# Redesigning a two-helix minibinder against a CRM domain-containing protein

The target is a CRM domain-containing protein from Scardovia.

Target sequence: MTDFAQAPREDPTAGNPALPQDGFPQGDTASSPAPHLEPGRVRKPLTKSQIKSLRTLAQPLKPLVIIGKNNVTDAVANQVDQTLEGRELVKVQVLGESDVSSAEAAAALADRLHAAVISVMGKRAVLYRRSRRNDIDHIRLGV

Starting binder sequence: QNIEFESEEEFLEEYEEIMETLAIYLRKILRGEPNEEIIEIMFYIMENLIDLLEALIEYIRRNQ

Modelled complex:
């Protein structure tokens, strides 16, 4: 096997994705993002298997973020953002007095925060985003 | 559009997942690990089941 199922390479320099290319920063040394970054290049879409695994992990979650009559406010978005950076999964609940559905709230949050919608069911939704922090246990998605 | 299940098979798959997760936490209690946190988690899992049943009712109504 030469694709994803195989160890990548017998030549450490030819197939090693850790080798930097000229023009790409190796870390976060850039003080501002390049204006011509290709859309979607920095992250891969989740596979069906990965989404299913995340739904399983989300089953025992408490809905930590509550959306009430003011709908998706900046305060709600900041709370979701912080929860995603600390835990990578968040369950949100939309109360009856809100004008938005859980699906609408999840879509708005996902677009604004660059997160994935994992589940929408009833008045609850689950969002996922890989955290940039290196001091947490990242969720392992598998393939 | 809260839940977009397109078939009965999709509902059954989600039901099985919820029930398997609930069984995991029930086993923790039966093995002598009962605590308030585990019981609270089981309640959240049961809320997922209620949501699933509501979605099933809506699915049935749309397909009559």
């Amino acid at each position: 096997m030469t694709d994803f199922a195989q160890a990548p390479r017998e030549d450490p320099t030819a197939g090693n994705p850790a080798l930097p290319q000229d023009g790409f920063p190796q870390g976060d040394t850039a003080s501002s993002p390049a204006p011509h970054l290709e859309p979607g290049r920095v992250r891969k879409p989740l596979t069906k298997s990965q989404i299913k695994s995340l739904r399983t992990l989300a089953q025992p979650l408490k809905p930590l973020v509550i959306i009430g009559k003011n709908n998706v406010t900046d305060a709600v978005a900041n709370q979701v953002d912080q929860t995603l950076e600390g835990r990578e999964l968040v369950k949100v609940q939309v109360l009856g007095e809100s004008d938005v559905s859980s699906a609408e709230a999840a879509a708005a949050l996902a677009d604004r925060l660059h997160a994935a919608v994992i589940s929408v069911m009833g008045k609850r939704a689950v969002l996922y985003r890989r955290s940039r922090r290196n001091d947490i246990d990242h969720i392992r998605l598998g393939v | 559009q809260n839940i977009e299940f397109e078939s009965e098979e999709e509902f059954l798959e989600e039901y099985e997942e919820i029930m398997e997760t609930l069984a995991i936490y029930l086993r923790k209690i039966l093995r002598g690990e009962p605590n308030e946190e585990i019981i609270e988690i089981m309640f959240y899992i049961m809320e997922n089941l209620i949501d699933l049943l509501e979605a099933l009712i809506e699915y049935i109504r749309r397909n009559q």

All structures and binding changes described here were computed by a model that judges predicted interfaces; none was measured.

## N2->S + Y15->F + A55->D

Put simply, N2->S + Y15->F + A55->D was predicted to make this binder stick to the target about as tightly as before, so the starting design remained the incumbent. Binder residues 2, in the N-terminal loop, and 15, in the first helix, had no lasting contact with the target before or after. In the second helix, A55 had also been idle, while D55 grazed target residues V120, M121 and G122 in a slightly shifted pose. Contacts that fleeting probably add little.

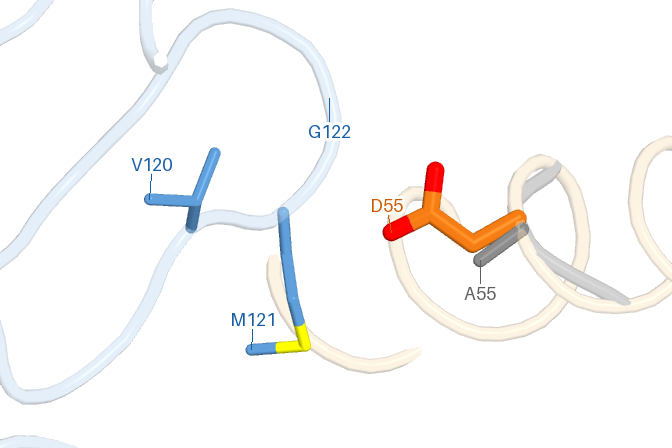
Close-up of A55->D near target residues V120, M121 and G122, with the old side chain in gray, the new one in orange and the target in blue. Throughout, dashed lines are the polar contacts of just the one model drawn; only those that persist from model to model count as bonds in the text.

## E17->F + I18->A + Y25->K

The comment attached to E17->F + I18->A + Y25->K is that it seems to hurt binding, by prediction, and the incumbent stayed. All three positions lie on the binder's first helix. E17 had hydrogen-bonded to target T56, I18 had brushed Q59, and Y25 had rested against P60. The model could not place the new design reliably, so its contacts cannot be read. One plausible factor is Y25->K, which swaps an aromatic ring beside a proline for a flexible charged chain, but the three changes were not separated.

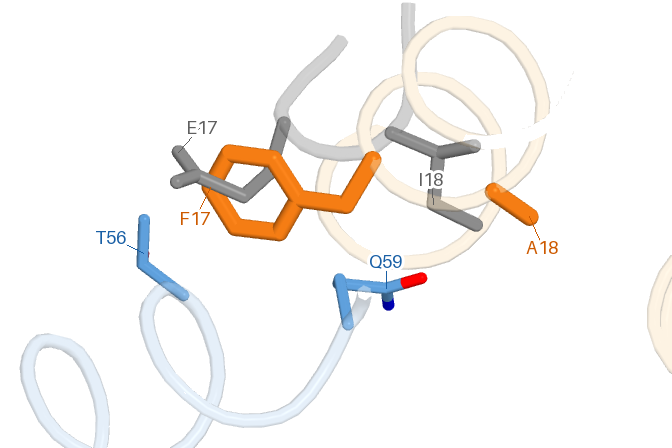
Close-up of E17->F and I18->A beside target residues T56 and Q59.

## I18->N + Y44->V + N48->R

With I18->N + Y44->V + N48->R on the binder, predicted binding was down against the incumbent, which was kept. I18 had only brushed target Q59. On the second helix, Y44 had covered the loop residues L61, K62 and P63, and N48 had hydrogen-bonded to Q59, through both its backbone and its side chain, and to K91. No trustworthy pose emerged for the new design. Arginine at 48 would bring a positive charge towards the target's own K91, a likely source of repulsion, though the other changes may share the blame.

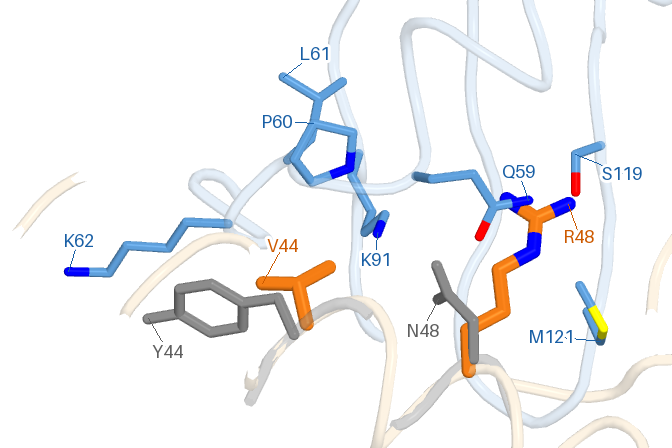
Close-up of Y44->V and N48->R among target residues Q59, P60, L61, K62, K91, S119 and M121.

## E14->F + I41->A + A55->D

The design carrying E14->F + I41->A + A55->D behaved, in the model, as a far better binder, and it became the new incumbent. On the first helix, E14 had hydrogen-bonded to target Q59; F14 instead lay against R55 and M121. On the second, A41 still touched P60, as I41 had, and D55 now hydrogen-bonded to the backbone of G122. The pose shifted, and binder E4 gained contacts with S119 and V120, while N48 lost its bond to the Q59 side chain. The aromatic ring of F14 probably suits the greasy side chain of M121. A55->D had made no clear difference in other company, but nothing here isolates any one change.

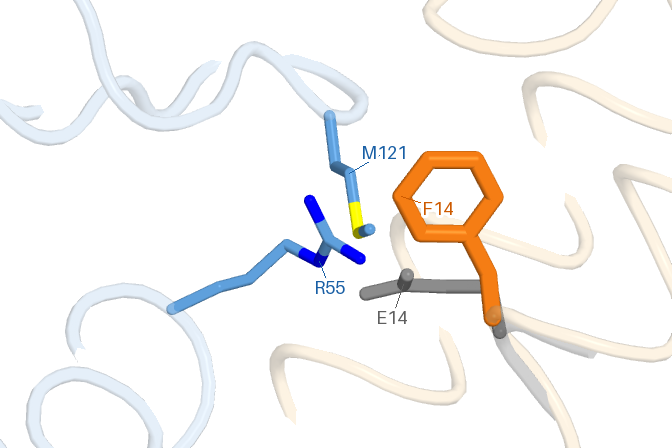
Close-up of E14->F beside target residues R55 and M121.

## I18->S + F43->I + Y44->N

The effect of I18->S + F43->I + Y44->N on target engagement was predicted to be a reduction relative to the incumbent, which stayed in place. S18 merely grazed target Q59, where I18 had rested firmly. Position 43, on the second helix, made no lasting contact either way. N44 hydrogen-bonded to the backbone of P60 and touched P60 and K62, but gave up Y44's contacts with L61 and P63. Elsewhere, E4 lost its hold on S119 and its bond to V120, and F14 came away from R55. The short, polar serine probably covers Q59 less well than isoleucine, though the whole pose had moved.

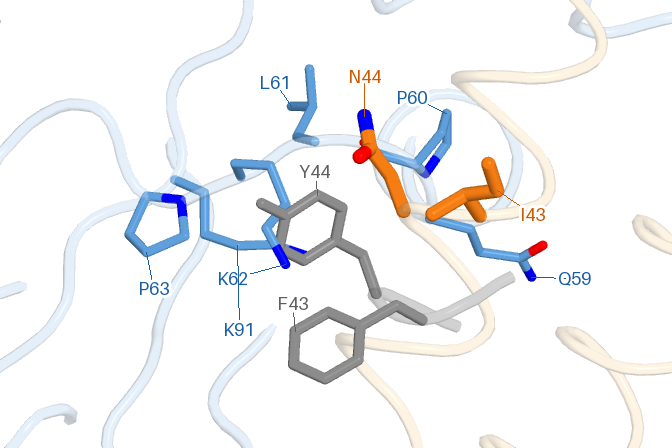
Close-up of Y44->N and F43->I near target residues Q59, P60, L61, K62, P63 and K91.

## Q1->S + Y44->N

Put simply, Q1->S + Y44->N was predicted to make this binder stick to the target less tightly, and the incumbent was retained. Residue 1, at the binder's loop end, had no lasting contact before or after. N44 bonded to the backbone of target P60 and kept touching P60, L61 and K62, losing only P63. N48 regained a hydrogen bond to Q59, while I18 and T21 lost their contacts with that residue. Asparagine offers less surface than tyrosine, which may have cost something at this loop.

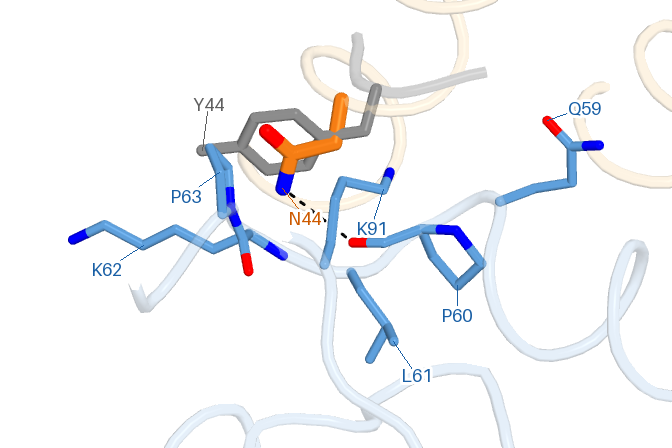
Close-up of Y44->N near target residues Q59, P60, L61, K62, P63 and K91.

## E4->H + E17->V + E47->D

The comment on E4->H + E17->V + E47->D is that it seems to hurt binding, again by prediction, so the incumbent held. In the N-terminal loop, H4 kept its bond to the backbone of target V120 but lost S119. On the first helix, E17 had formed a salt bridge with R55; V17 touched K52, R55, T56 and Q59 without one. On the second, D47 still lay against R124 but no longer paired with its charge. Losing negative charge opposite R55 is a reasonable suspect, although E47's lost salt bridge came at the same time.

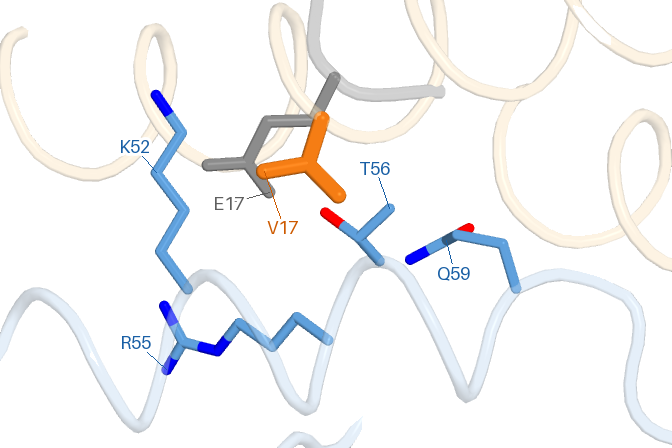
Close-up of E17->V among target residues K52, R55, T56 and Q59.

## I18->V + D55->N

With I18->V + D55->N on the binder, modelled binding was down against the incumbent, which was not replaced. V18 only skimmed target Q59, where the longer I18 had made solid contact. N55 lost D55's hydrogen bond to the backbone of G122 and merely grazed M121 and G122. E4 also let go of S119 and V120, partly offset by new contact between I3 and V120. Both changes weakened their local contacts, so the drop cannot be assigned to either.

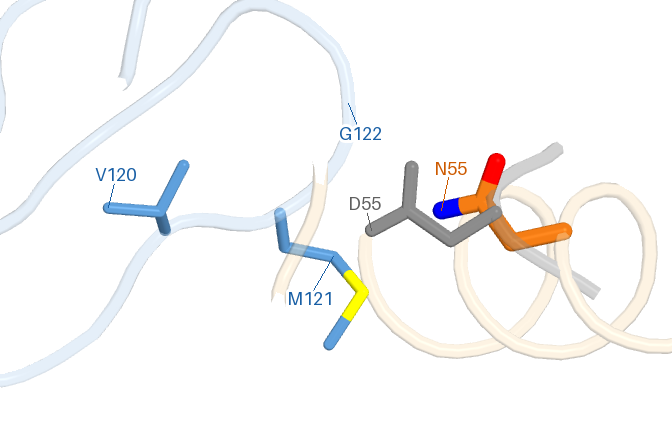
Close-up of D55->N beside target residues V120, M121 and G122.

## Y44->L + D55->E

The design with Y44->L + D55->E behaved as a badly compromised binder in the prediction, and the incumbent stayed. L44 touched target P60 and K62 but lost Y44's contacts with L61 and P63. E55 kept the hydrogen bond to the backbone of G122. The pose shifted: E4 lost S119 and V120, while E40 gained a salt bridge with K62. Leucine has neither tyrosine's ring nor any polar group, which may matter beside this mixed loop, yet the contacts do not fully explain so large a fall.

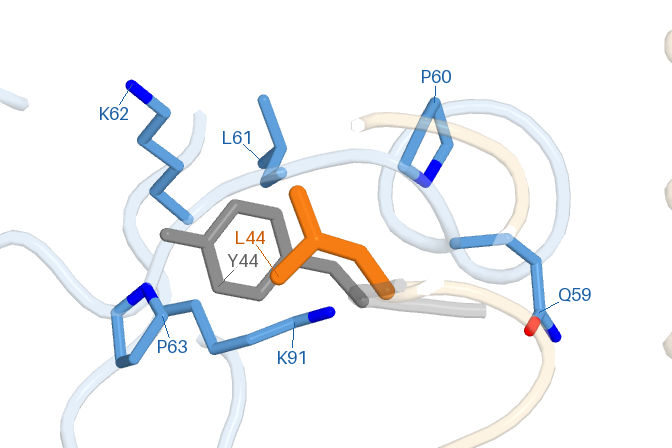
Close-up of Y44->L near target residues Q59, P60, L61, K62, P63 and K91.

## F5->P + Y44->N

The effect of F5->P + Y44->N on target engagement was predicted to be an improvement over the incumbent, and this design took its place. P5, in the N-terminal loop, only skimmed target V120, where F5 had no lasting contact. N44 bonded to the backbone of P60 and touched P60, L61 and K62. The loop settled differently: the backbone of N2 bonded to R55, and I3 reached V117 and I118, while E4 lost S119 and its bond to V120. Proline's rigidity may have favored this arrangement. Y44->N had accompanied predicted losses in other combinations, so its value seems to depend on its partners.

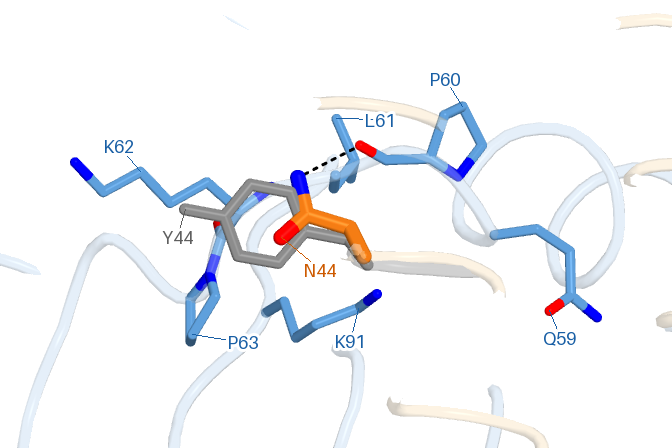
Close-up of Y44->N near target residues Q59, P60, L61, K62, P63 and K91.

## N48->S + L52->I

Put simply, N48->S + L52->I was predicted to leave this binder sticking to the target about as before, and the incumbent was kept. Both residues sit on the second helix. S48 only grazed target Q59, K91 and M121, giving up N48's hydrogen bonds, while I52 stayed against M121 just as L52 had. On the first helix, I18 and T21 regained contact with Q59, which may have made up for the loss.

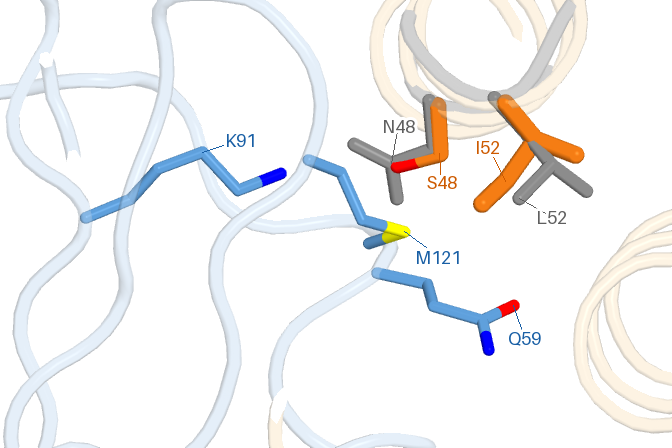
Close-up of N48->S and L52->I near target residues Q59, K91 and M121.

## I18->L + Y25->F + E37->D

The comment attached to I18->L + Y25->F + E37->D is that it seems not to matter for binding, as far as the model can tell; the incumbent remained. L18 lay against target Q59 more firmly than I18 had. F25 kept Y25's contact with P60 and added P12 and T13, and D37, on the second helix, met P17. Against these gains, N48 lost its bonds to Q59, and L52 left M121. Phenylalanine keeps the aromatic ring, which probably explains why P60 stayed covered.

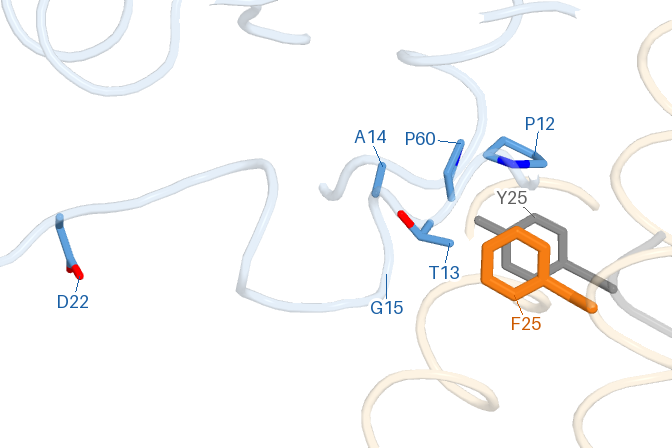
Close-up of Y25->F near target residues P12, T13, A14, G15, D22 and P60.

## K28->Q + E40->V + N48->Y

With K28->Q + E40->V + N48->Y on the binder, predicted binding was far down against the incumbent, which was kept. K28, on the first helix, had no lasting contact, and E40, on the second, had only brushed target K62. N48 had bonded to Q59 and K91 and rested on M121. The model found no dependable pose for the new design. Since the small S48 had been tolerated, tyrosine's bulk is a likelier problem than the loss of asparagine's bonds, but that remains an inference from a triple change.

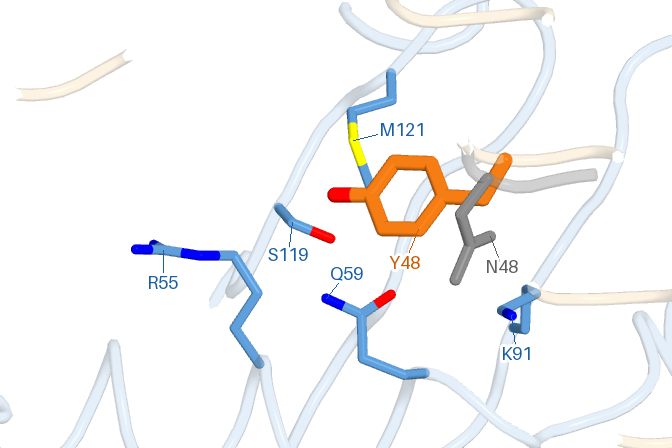
Close-up of N48->Y among target residues R55, Q59, K91, S119 and M121.

## F14->L + E37->R + D51->K

The design with F14->L + E37->R + D51->K behaved as a severely compromised binder by prediction, and the incumbent stayed. L14 kept target R55 but lost M121. Position 37 had no lasting contact before or after. On the second helix, D51 had formed a salt bridge with R124 and touched M121 and G122; K51 kept only M121. In the loop, I3 lost its backbone pairing with V120. Placing lysine near R124 turns attraction into probable repulsion, the clearest suspect among the three.

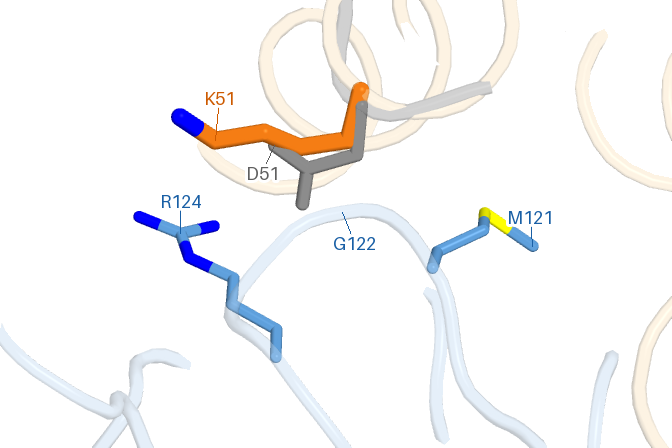
Close-up of D51->K near target residues M121, G122 and R124.

## N48->K + D51->S

The effect of N48->K + D51->S on target engagement was predicted to be a large reduction relative to the incumbent, which was retained. N48 had bonded to target Q59 and K91, and D51 had paired with R124. No reliable pose was found, so the new contacts are unknown. Both changes make the binder less negative where the target presents K91 and R124, which probably disfavors the interface.

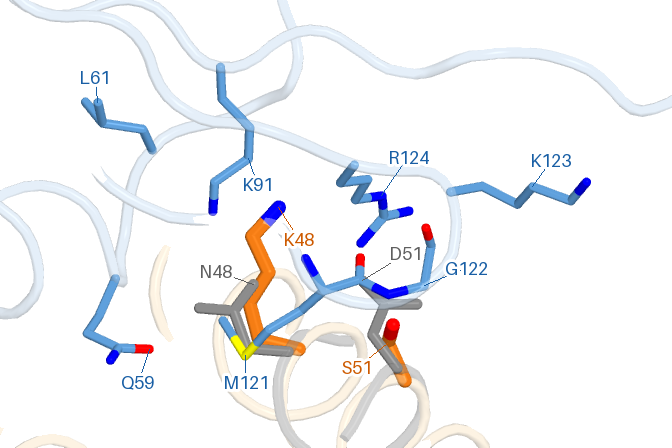
Close-up of N48->K and D51->S among target residues Q59, L61, K91, M121, G122, K123 and R124.

## N2->S + E47->Q + N48->D

Put simply, N2->S + E47->Q + N48->D was predicted to make this binder stick to the target more tightly, and it became the new incumbent. S2 kept the backbone hydrogen bond to target R55. Q47 still lay against R124 but lost E47's salt bridge. D48 gave up N48's bonds to Q59, formed a salt bridge with K91 and stayed against M121. The pose shifted, and I18 and T21 took up contact with Q59. The new opposite-charge pairing at K91 is a plausible benefit, though its share was not isolated.

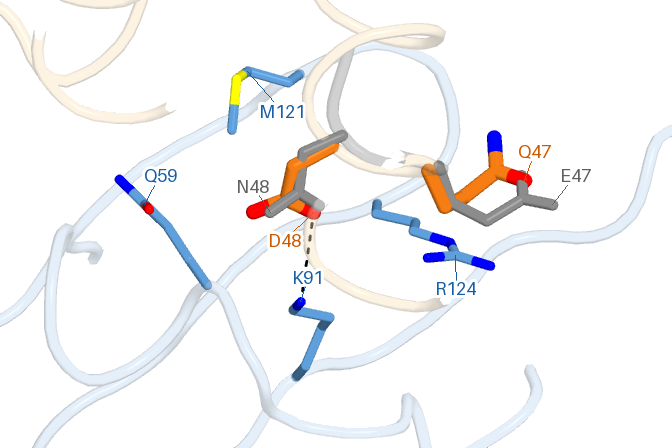
Close-up of N48->D and E47->Q near target residues Q59, K91, M121 and R124.

## P5->W + E37->L + N44->W

The comment on P5->W + E37->L + N44->W is that it seems to hurt binding badly, by prediction, and the incumbent held. W5 lost P5's light touch on target V120, and position 37 remained without lasting contact. W44 covered P60, L61, K62, P63 and R124, more than N44 had, but lost the hydrogen bond to the backbone of P60. In the loop, I3 left V117 and I118, and Q1 left K48. Tryptophan's size may have forced the shift in pose; broader contact at 44 did not compensate.

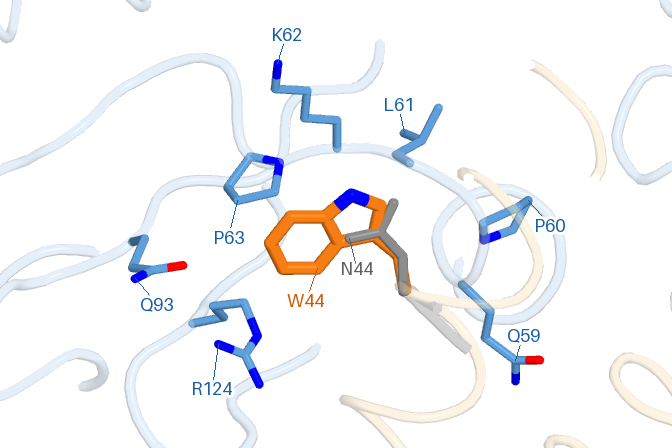
Close-up of N44->W among target residues Q59, P60, L61, K62, P63, Q93 and R124.

## N44->D + D48->N + D51->I

With N44->D + D48->N + D51->I on the binder, modelled binding was far down against the incumbent, which was kept. D44 lost target P60, holding only L61 and K62. N48 exchanged the salt bridge with K91 for hydrogen bonds to Q59. I51 touched M121 and R124 but could not pair with the arginine's charge, and I18 and T21 lost Q59. Two salt bridges disappeared together, a likely reason for the fall.

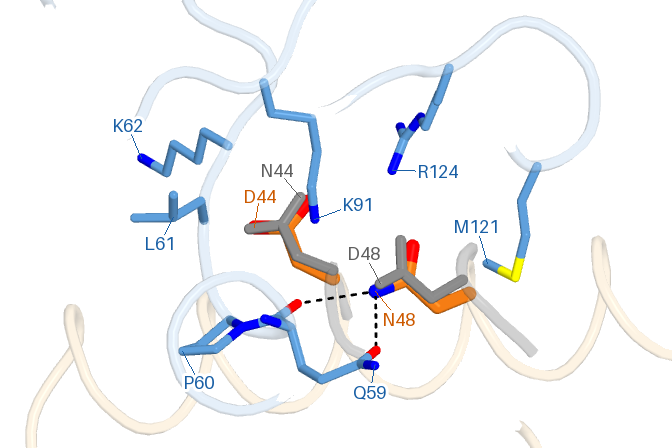
Close-up of N44->D and D48->N near target residues Q59, P60, L61, K62, K91, M121 and R124.

## The best design and what this target wants

The best design overall was the one that brought in N2->S + E47->Q + N48->D, on top of E14->F + I41->A + A55->D and F5->P + Y44->N. It was predicted to bind far better than the starting design.

Final binder sequence: QSIEPESEEEFLEFYEEIMETLAIYLRKILRGEPNEEIIEAMFNIMQDLIDLLEDLIEYIRRNQ

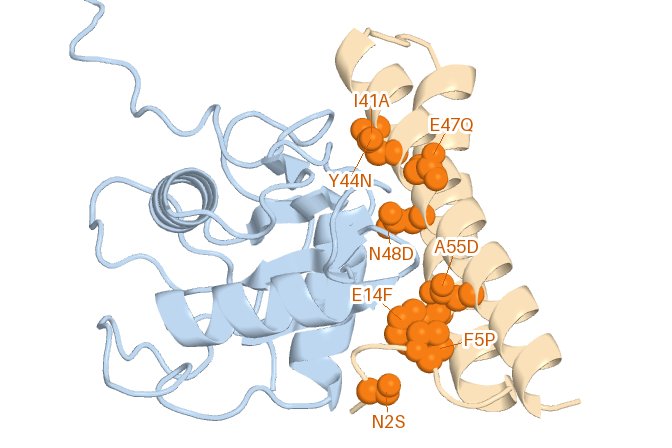
The whole final complex, with the target in pale blue, the binder in pale orange and the side chains that differ from the start shown as orange spheres.

The predictions favor a binder that sets negative charge against the target's basic residues. Position 51 is the firmest case: aspartate faces R124, and lysine, serine and isoleucine there all came with large predicted losses, though always alongside other changes. Position 48, near K91, accepted asparagine, serine and aspartate; arginine, lysine and tyrosine accompanied losses, so bulk and positive charge are best avoided. Glutamate at 17 suits R55, and both uncharged replacements belonged to weaker designs. At 47, glutamine served well enough against R124 without a salt bridge.

Between these charges, the interface wants fitted hydrophobic contact. Phenylalanine at 14 covers R55 and M121, and leucine did so less completely. Position 18 favors isoleucine or leucine against Q59 over smaller or polar residues. An aromatic at 25 suits P60, alanine at 41 is enough beside the same proline, and leucine or isoleucine at 52 can meet M121.

Two regions depend on context. At 44, asparagine helped alongside proline at 5 but not in the other pairings tried, while valine, leucine, tryptophan and aspartate all appeared in weaker designs; more surface there is not automatically better. In the N-terminal loop, proline at 5 accompanied a gain and tryptophan a loss, while I3 lies against V117 and I118. At 55, aspartate reaches the backbone of G122; asparagine lost that bond, and glutamate kept it in a much weaker design. Because most changes came in groups, these are preferences to test one at a time, and whether any of these designs truly binds remains unknown.